# A nanobody against a helical face of an Hsp90 activator homolog

How does a nanobody grip a surface that offers few large hydrophobic side chains? This site on the Activator of Hsp90 ATPase homolog 1-like protein from Chitinophaga spans two helices and nearby loops, where alanines, prolines and leucines mingle with acidic groups and exposed backbone. A binder must cover the nonpolar patches while giving partners to the polar atoms it buries.

Target sequence: MSTPGKTTGHTASQGWEIGVRRTFALSPAAAWETLFSQPILGIWLDNEANIAFQKGDTYTTASGITVTVTSVTEVKVIRMKWQQKGQADTSTLQIRVIPAKDKTTISFHHEWLANGAERESMKTYWTHVLDAIGHTLKG

Starting nanobody: QVQLVESGGGLVQVGGSLRLSCVVSGSVSSLGVMGWYRQAPGKRREMVADISSSGSPYYAGSVKGRFTISRDNAKKTSYLQMNNVKPEDTGVYYCRLLSYGTYWGQGTQVTVSS

Modelled complex:
Amino acid sequence: MSTPGKTTGHTASQGWEIGVRRTFALSPAAAWETLFSQPILGIWLDNEANIAFQKGDTYTTASGITVTVTSVTEVKVIRMKWQQKGQADTSTLQIRVIPAKDKTTISFHHEWLANGAERESMKTYWTHVLDAIGHTLKG
Amino acid sequence: QVQLVESGGGLVQVGGSLRLSCVVSGSVSSLGVMGWYRQAPGKRREMVADISSSGSPYYAGSVKGRFTISRDNAKKTSYLQMNNVKPEDTGVYYCRLLSYGTYWGQGTQVTVSS
Repeated sequence: MSTPGKTTGHTASQGWEIGVRRTFALSPAAAWETLFSQPILGIWLDNEANIAFQKGDTYTTASGITVTVTSVTEVKVIRMKWQQKGQADTSTLQIRVIPAKDKTTISFHHEWLANGAERESMKTYWTHVLDAIGHTLKG
Repeated sequence: QVQLVESGGGLVQVGGSLRLSCVVSGSVSSLGVMGWYRQAPGKRREMVADISSSGSPYYAGSVKGRFTISRDNAKKTSYLQMNNVKPEDTGVYYCRLLSYGTYWGQGTQVTVSS
């Protein structure tokens, strides 16, 4: 789902964006806890991550990615700015947990990516995270 | 080695109550999400309830209002209180722990008879 990013009367431009999602046999609270606890947190952010994921929190990974939490509704959605090392522009990551009957869909949506190559790279990245979640849940 | 041991299964009459327990033994790095799943013959294992490490419970629609999940972290135990049981509650009940991976119990049979 795309939303125009400008309010100044210019033709809306989304930038490059991707979304990937998958449904797991977990409650929304369990899915949220899984995303923001090790080992899954270490896969998508950092093994050393020391961030409470409250609005305004900022963390820079060992690889140079800086995230800044812009909004959070616990067990529903978190939005953060995502800035890779050496880039002036930021992208926006949204993580959602969505009830799906007796299961939960985990959704990664990454907006305002710099170009199509970065879009494909981030699609692969978040798909890998979803795969890792699935492996962790199987034991 | 981590082991999950269920107890409390058995035969129960329709409308009756049964309490299942799941004790985690061995060393775990963290006591994360605990849950209960069930499997009827010929069906897929389905979630019944889970409870977050902070104590937030969640229930499948088919059991909401009749079952209660709780946990006692000091005893490394989760409980499933099954009230007003129905024939469709019959199955093998498995507990699960998420802690740097998934651990499953071996299951306990619950049979609801009329």

Numbering runs sequentially along each chain and follows no antibody scheme. All structures here are computed, and every effect on binding is a judgment drawn from a modelled interface, with no measurement behind it. Each mutant is made from the best design so far, called the parent, and compared with it.

## 1. Valine 33 to isoleucine

The binder's Val33, in CDR1, rests against Ala30 and Glu33 on a target helix. With isoleucine, predicted binding is much weaker, and the mutant is set aside. The complex cannot be modelled with confidence, so its contacts are unknown. There may be no room against the helix for even one more carbon.

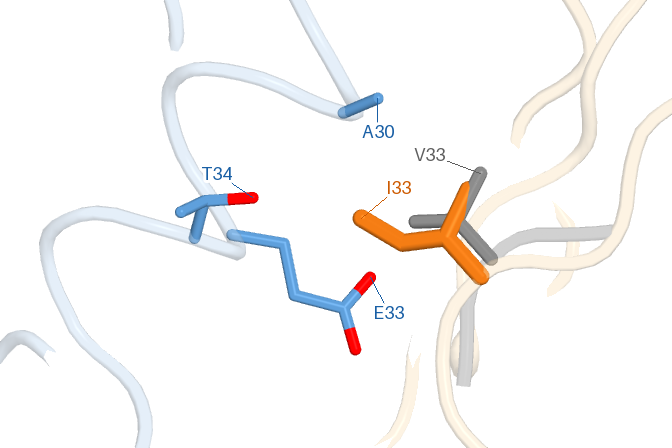
Valine 33 (gray) to isoleucine (orange), with the target's Ala30, Glu33 and Thr34 in blue. The close-ups each come from a single predicted structure, whose polar contacts are dashed; the text goes by what most predictions agree on, which may be fewer bonds.

## 2. Aspartate 50 to asparagine

Asp50, in the binder's CDR2, lies against the target's Ser27 and hydrogen-bonds to both its side chain and its backbone. Predicted affinity falls steeply, and the parent stays. No reliable binding geometry emerges. Asparagine keeps the shape but removes the charge and replaces an acceptor with a donor, which probably suits Ser27 poorly.

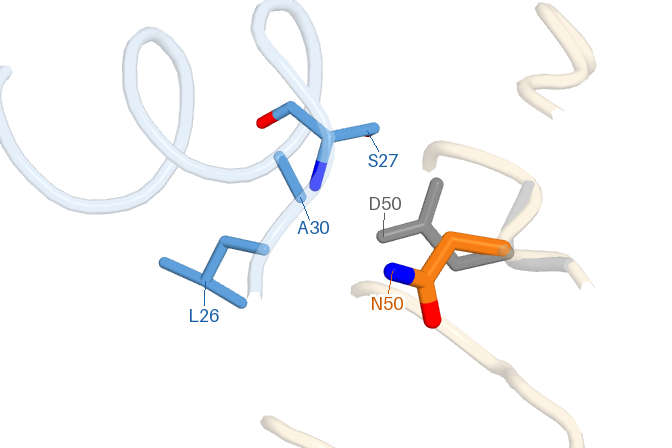
Aspartate 50 to asparagine, overlaid on the parent's pose beside target Leu26, Ser27 and Ala30.

## 3. Tyrosine 58 to tryptophan

Tyr58 of CDR2 covers the target's Ser27 and Pro28 and hydrogen-bonds to the backbone of target Lys101. The modelled interface improves greatly, and this mutant becomes the parent. Trp58 still covers Ser27 and Pro28 but gives up the hydrogen bond, while the binder's Thr102 gains contact with target Lys138. Proline stacks well on aromatic rings, so the broader indole likely more than repays the lost bond.

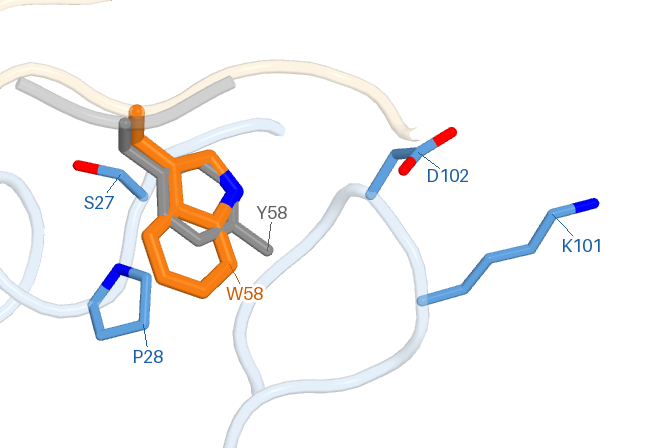
Tyrosine 58 to tryptophan, with target Ser27, Pro28, Lys101 and Asp102.

## 4. Serine 56 to tryptophan

Ser56, also in CDR2, only grazes the target's Ala29. Here tryptophan makes predicted binding far weaker and is not kept. The new ring reaches target Val75, and the binder's Thr102 leaves Lys138. These contacts hardly explain so large a decline, though the bulk may strain the loop.

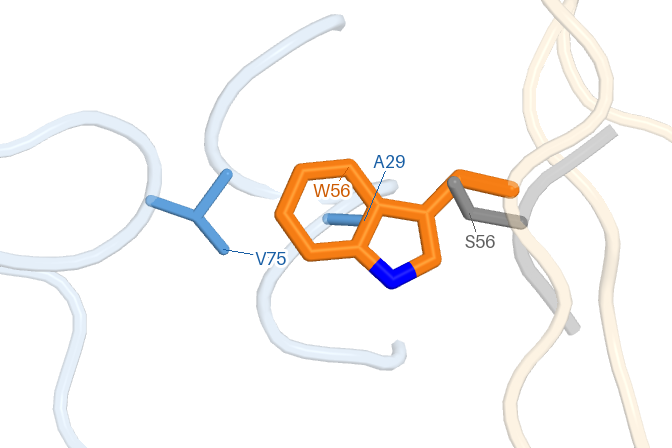
Serine 56 to tryptophan, near target Ala29 and Val75.

## 5. Glycine 101 to alanine

The binder's Gly101, in CDR3, brushes the target's Thr136. Predicted affinity is essentially unchanged, so the parent is retained. Alanine makes the same marginal contact, suggesting that a methyl group fits here but buries little.

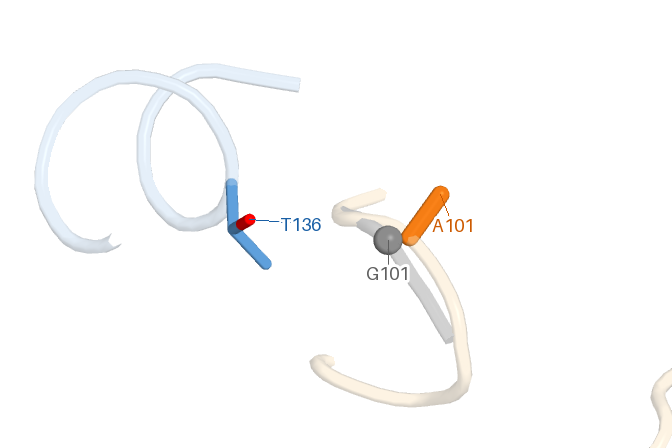
Glycine 101 to alanine, next to target Thr136.

## 6. Threonine 102 to isoleucine

The binder's Thr102, in CDR3, hydrogen-bonds to the backbone of target Thr136 and Leu137 and nestles against Leu137, Lys138 and Gly139. The modelled interface deteriorates, and threonine stays.

Ile102 touches target Pro39 and Thr136 instead. The binder's Val33 gains a backbone hydrogen bond to Glu33, but its Asp50, Ala60 and Leu98 lose packing against Ser27, Asp102 and Leu137, respectively. The threonine hydroxyl probably anchors CDR3 at the end of this helix, which a hydrocarbon cannot do.

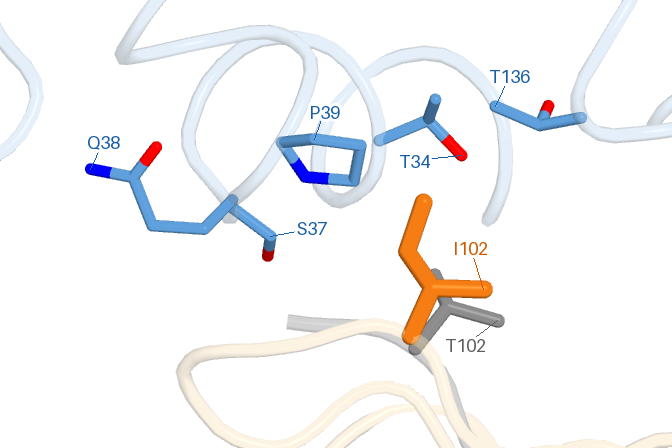
Threonine 102 to isoleucine, with the parent overlaid on the new pose near target Thr34, Ser37, Gln38, Pro39 and Thr136.

## 7. Serine 53 to arginine

Ser53 of CDR2 hydrogen-bonds to the target's Glu33 through both backbone and side chain. Predicted binding holds about level, and the mutation is not carried forward.

Arg53 forms a salt bridge with Glu33, and the nanobody shifts. Its Val33 gains contact with target Ala29, and its Leu98 with Ala30 and Glu33. Meanwhile, its Tyr37 and Asp50 lose their bonds to the backbone of Ala25 and Ser27, and its Met47 leaves Leu26. Gains and losses appear to cancel.

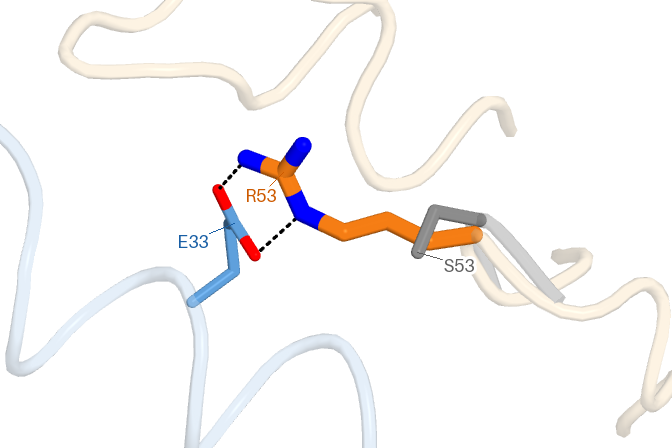
Serine 53 to arginine beside target Glu33, with the parent overlaid on the new pose.

## 8. Valine 33 to aspartate

The binder's Val33 still sits against target Ala30 and Glu33 in the parent. Aspartate brings a sharp fall in predicted affinity and is discarded. The model finds no dependable placement for the mutant. A carboxylate would face a methyl group and another acid, so burial and repulsion are plausible costs. Together with the isoleucine result, this suggests a need for something both compact and nonpolar.

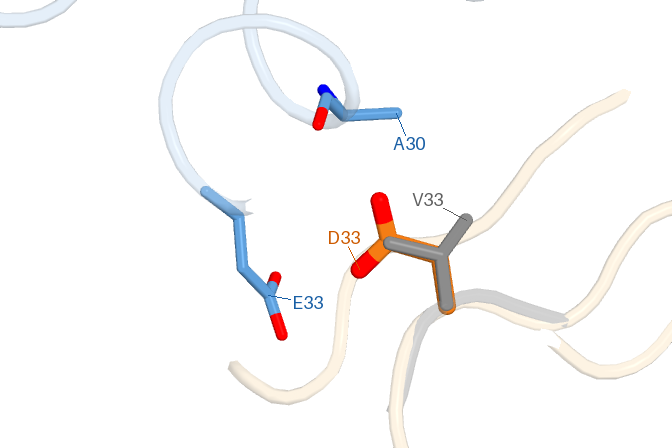
Valine 33 to aspartate, superimposed on the parent's pose with target Ala30 and Glu33.

## 9. Serine 52 to arginine

Ser52, in CDR2, makes glancing contact with the target's Ala29 and Glu33. The modelled interface deteriorates markedly, leaving the parent in place.

Arg52 nevertheless lies along both residues, hydrogen-bonds to the Ala29 backbone and forms salt bridges with target Glu33 and Glu74. The binder's Arg96 also gains a bond to the backbone of target Ala25. These contacts do not account for the outcome; confining and desolvating a long, charged side chain may cost more than they return.

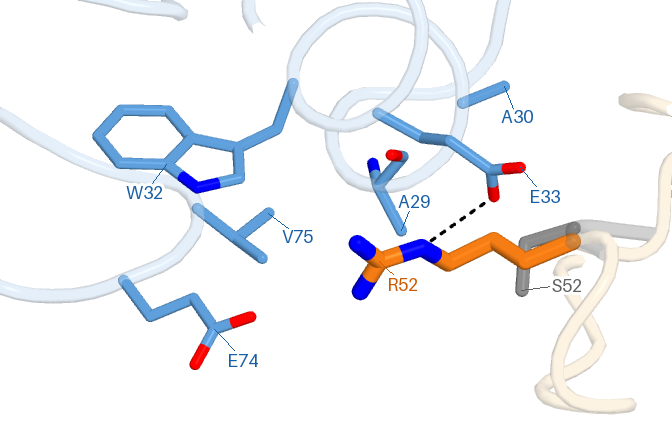
Serine 52 to arginine, among target Ala29, Ala30, Trp32, Glu33, Glu74 and Val75.

## 10. Leucine 98 to valine

Leu98 of CDR3 meets the target's Leu137 in a hydrophobic contact. Predicted binding is weaker with valine, so leucine remains. Val98 still touches Leu137, and the binder's Arg96 gains bonds to the backbone of target Ala25 and Leu137, while its Thr102 loses Lys138. The shorter side chain probably fills the space less completely.

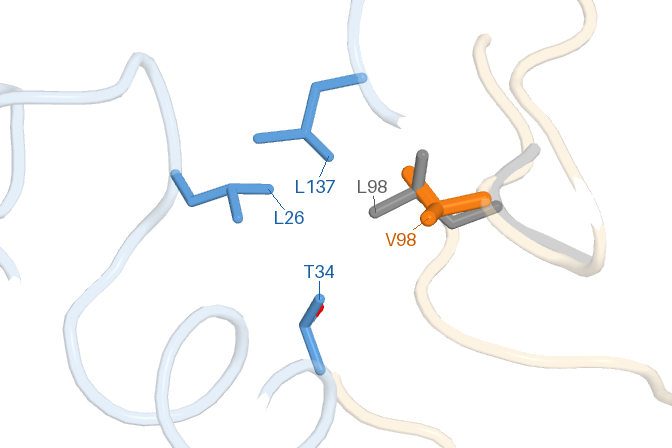
Leucine 98 to valine, with target Leu26, Thr34 and Leu137.

## 11. Glycine 32 to glutamate

Gly32, in CDR1, lies just within reach of the target's Glu33. Predicted affinity drops heavily, and the mutant is rejected. Its position on the target is too uncertain to interpret. Repulsion from Glu33 is one possible cause, and the loss of glycine's backbone freedom is another.

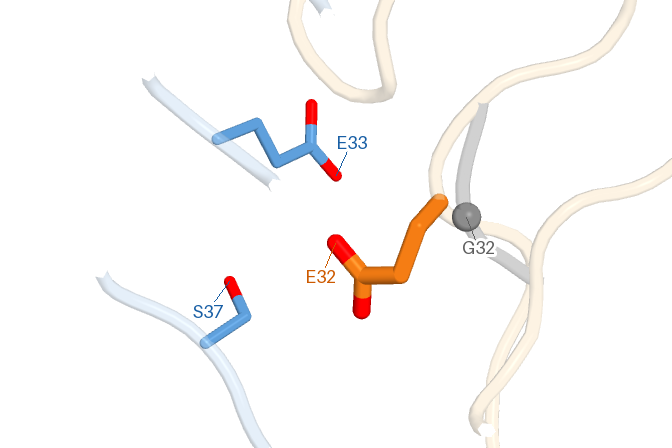
Glycine 32 to glutamate, placed on the parent's pose near target Glu33 and Ser37.

## 12. Tyrosine 100 to aspartate

Tyr100 of CDR3 leans on the target's Gln38 and Pro39. Predicted binding is stronger, and the mutant becomes the parent, carrying Trp58 and Asp100. The aspartate scarcely reaches Pro39, and the binder's Thr102 loses contact with Lys138. The contacts leave the gain unexplained, although a small polar residue may suit this edge of the interface better than a bulky ring.

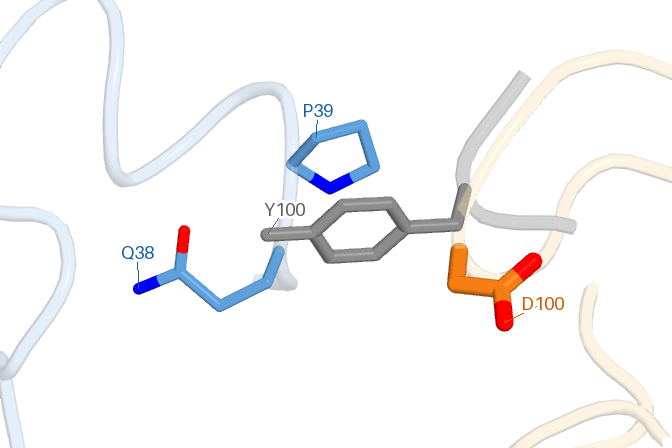
Tyrosine 100 to aspartate, beside target Gln38 and Pro39.

## 13. Aspartate 50 to asparagine

In the new parent, the binder's Asp50 retains its hydrogen bonds to the side chain and backbone of target Ser27. The amide again makes predicted binding far weaker and is not adopted. As before, no trustworthy complex results, so the apparent need for a carboxylate persists with Trp58 and Asp100 present.

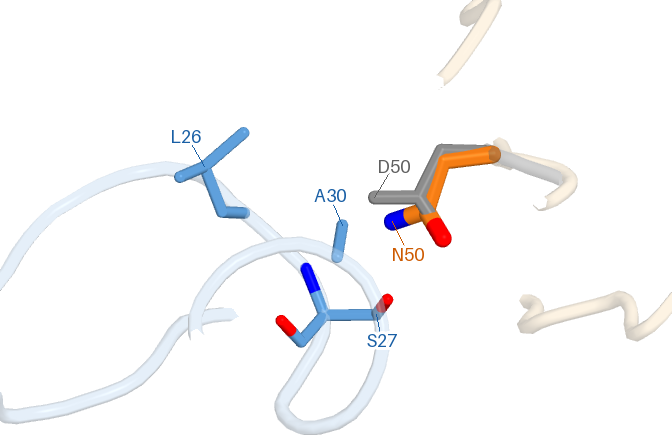
Aspartate 50 to asparagine, overlaid on the current parent's pose with target Leu26, Ser27 and Ala30.

## 14. Aspartate 50 to phenylalanine

The binder's Asp50 both touches and hydrogen-bonds to target Ser27, just ahead of a helix. With phenylalanine, the modelled interface deteriorates severely, and aspartate is kept. The mutant cannot be placed with any certainty. A phenyl ring offers no partner for the serine's polar groups and probably crowds them as well.

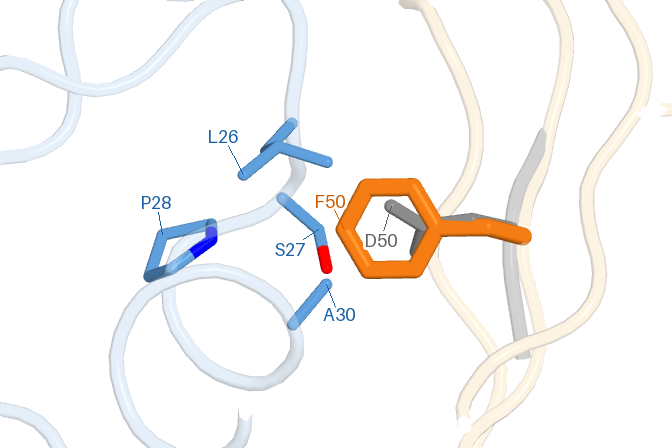
Aspartate 50 to phenylalanine, set on the parent's pose by target Leu26, Ser27, Pro28 and Ala30.

## 15. Serine 52 to threonine

In this parent, the binder's Ser52 only skims the target's Glu33. Predicted affinity rises, and the mutant takes over as parent. Thr52 settles against target Ala29, the binder's Arg96 bonds to the Ala25 backbone, and its Thr102 regains Lys138.

The added methyl group likely fills a small gap without arginine's bulk or charge. The Arg96 bond alone is an unlikely explanation, since it also appears in mutants 9 and 10, where predicted binding is weaker.

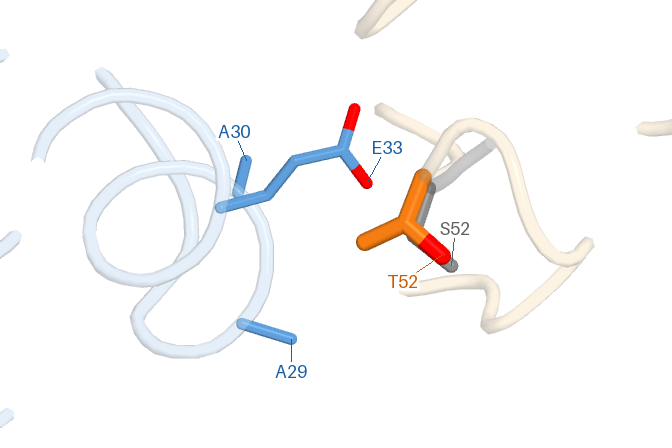
Serine 52 to threonine, with target Ala29, Ala30 and Glu33.

## 16. Aspartate 50 to tyrosine

With Thr52 now nearby, the binder's Asp50 still holds target Ser27 by side chain and backbone. Predicted binding is much weaker with tyrosine, and the parent stands. The model yields no credible arrangement. Tyrosine has a hydroxyl, but it is uncharged and probably sits too far out to reproduce aspartate's bonds.

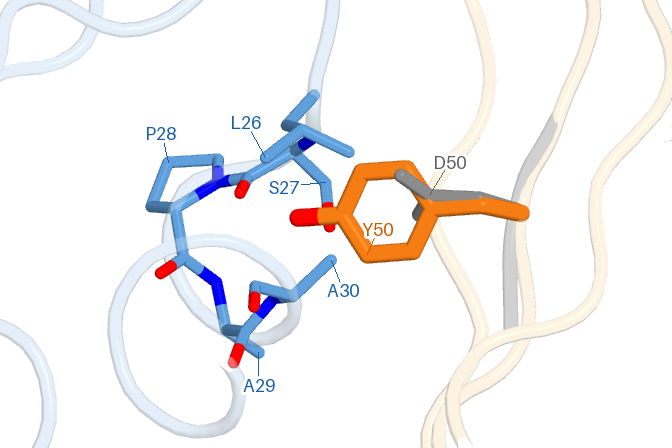
Aspartate 50 to tyrosine, superimposed on the parent's pose with target Leu26, Ser27, Pro28, Ala29 and Ala30.

## The best design

Mutant 15 is the best overall, combining tyrosine 58 to tryptophan, tyrosine 100 to aspartate and serine 52 to threonine. Its interface is modelled with confidence, and its predicted binding is far stronger than the starting nanobody's.

Final nanobody: QVQLVESGGGLVQVGGSLRLSCVVSGSVSSLGVMGWYRQAPGKRREMVADITSSGSPWYAGSVKGRFTISRDNAKKTSYLQMNNVKPEDTGVYYCRLLSDGTYWGQGTQVTVSS

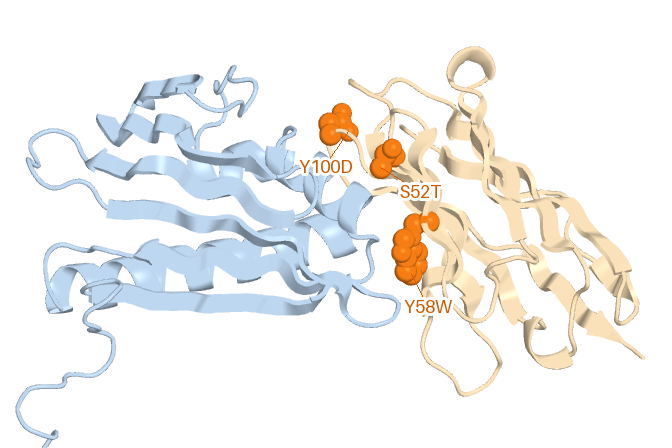
The final complex, with the target pale blue, the binder pale orange and the side chains that differ from the start as orange spheres.

## What this target wants from a binder

The predictions favor precise polar anchors: binder Asp50 at target Ser27, and binder Thr102 at the backbone of Thr136 and Leu137. Around these, they favor side chains sized to the surface: a broad Trp58 over target Ser27, Pro28 and Asp102, a compact Val33 against Ala30 and Glu33, a small Thr52 on Ala29, and a full-length Leu98 against Leu137. Binder position 100 does better with aspartate than tyrosine, while 53 tolerates arginine and 101 alanine without gain.

The framework also takes part in the model, though it is untested by mutation. Its Tyr37 and Met47 meet the target's Ala25–Leu26 loop, Ala60 and Gly61 meet Asp102, and Trp104 bonds to the Lys138 backbone.

The predictions argue against replacing either anchor, enlarging Val33, shortening Leu98, putting acids at binder positions 32 or 33, or adding large side chains at 52 or 56. On this surface, fit appears to matter more than extra contacts, even salt bridges.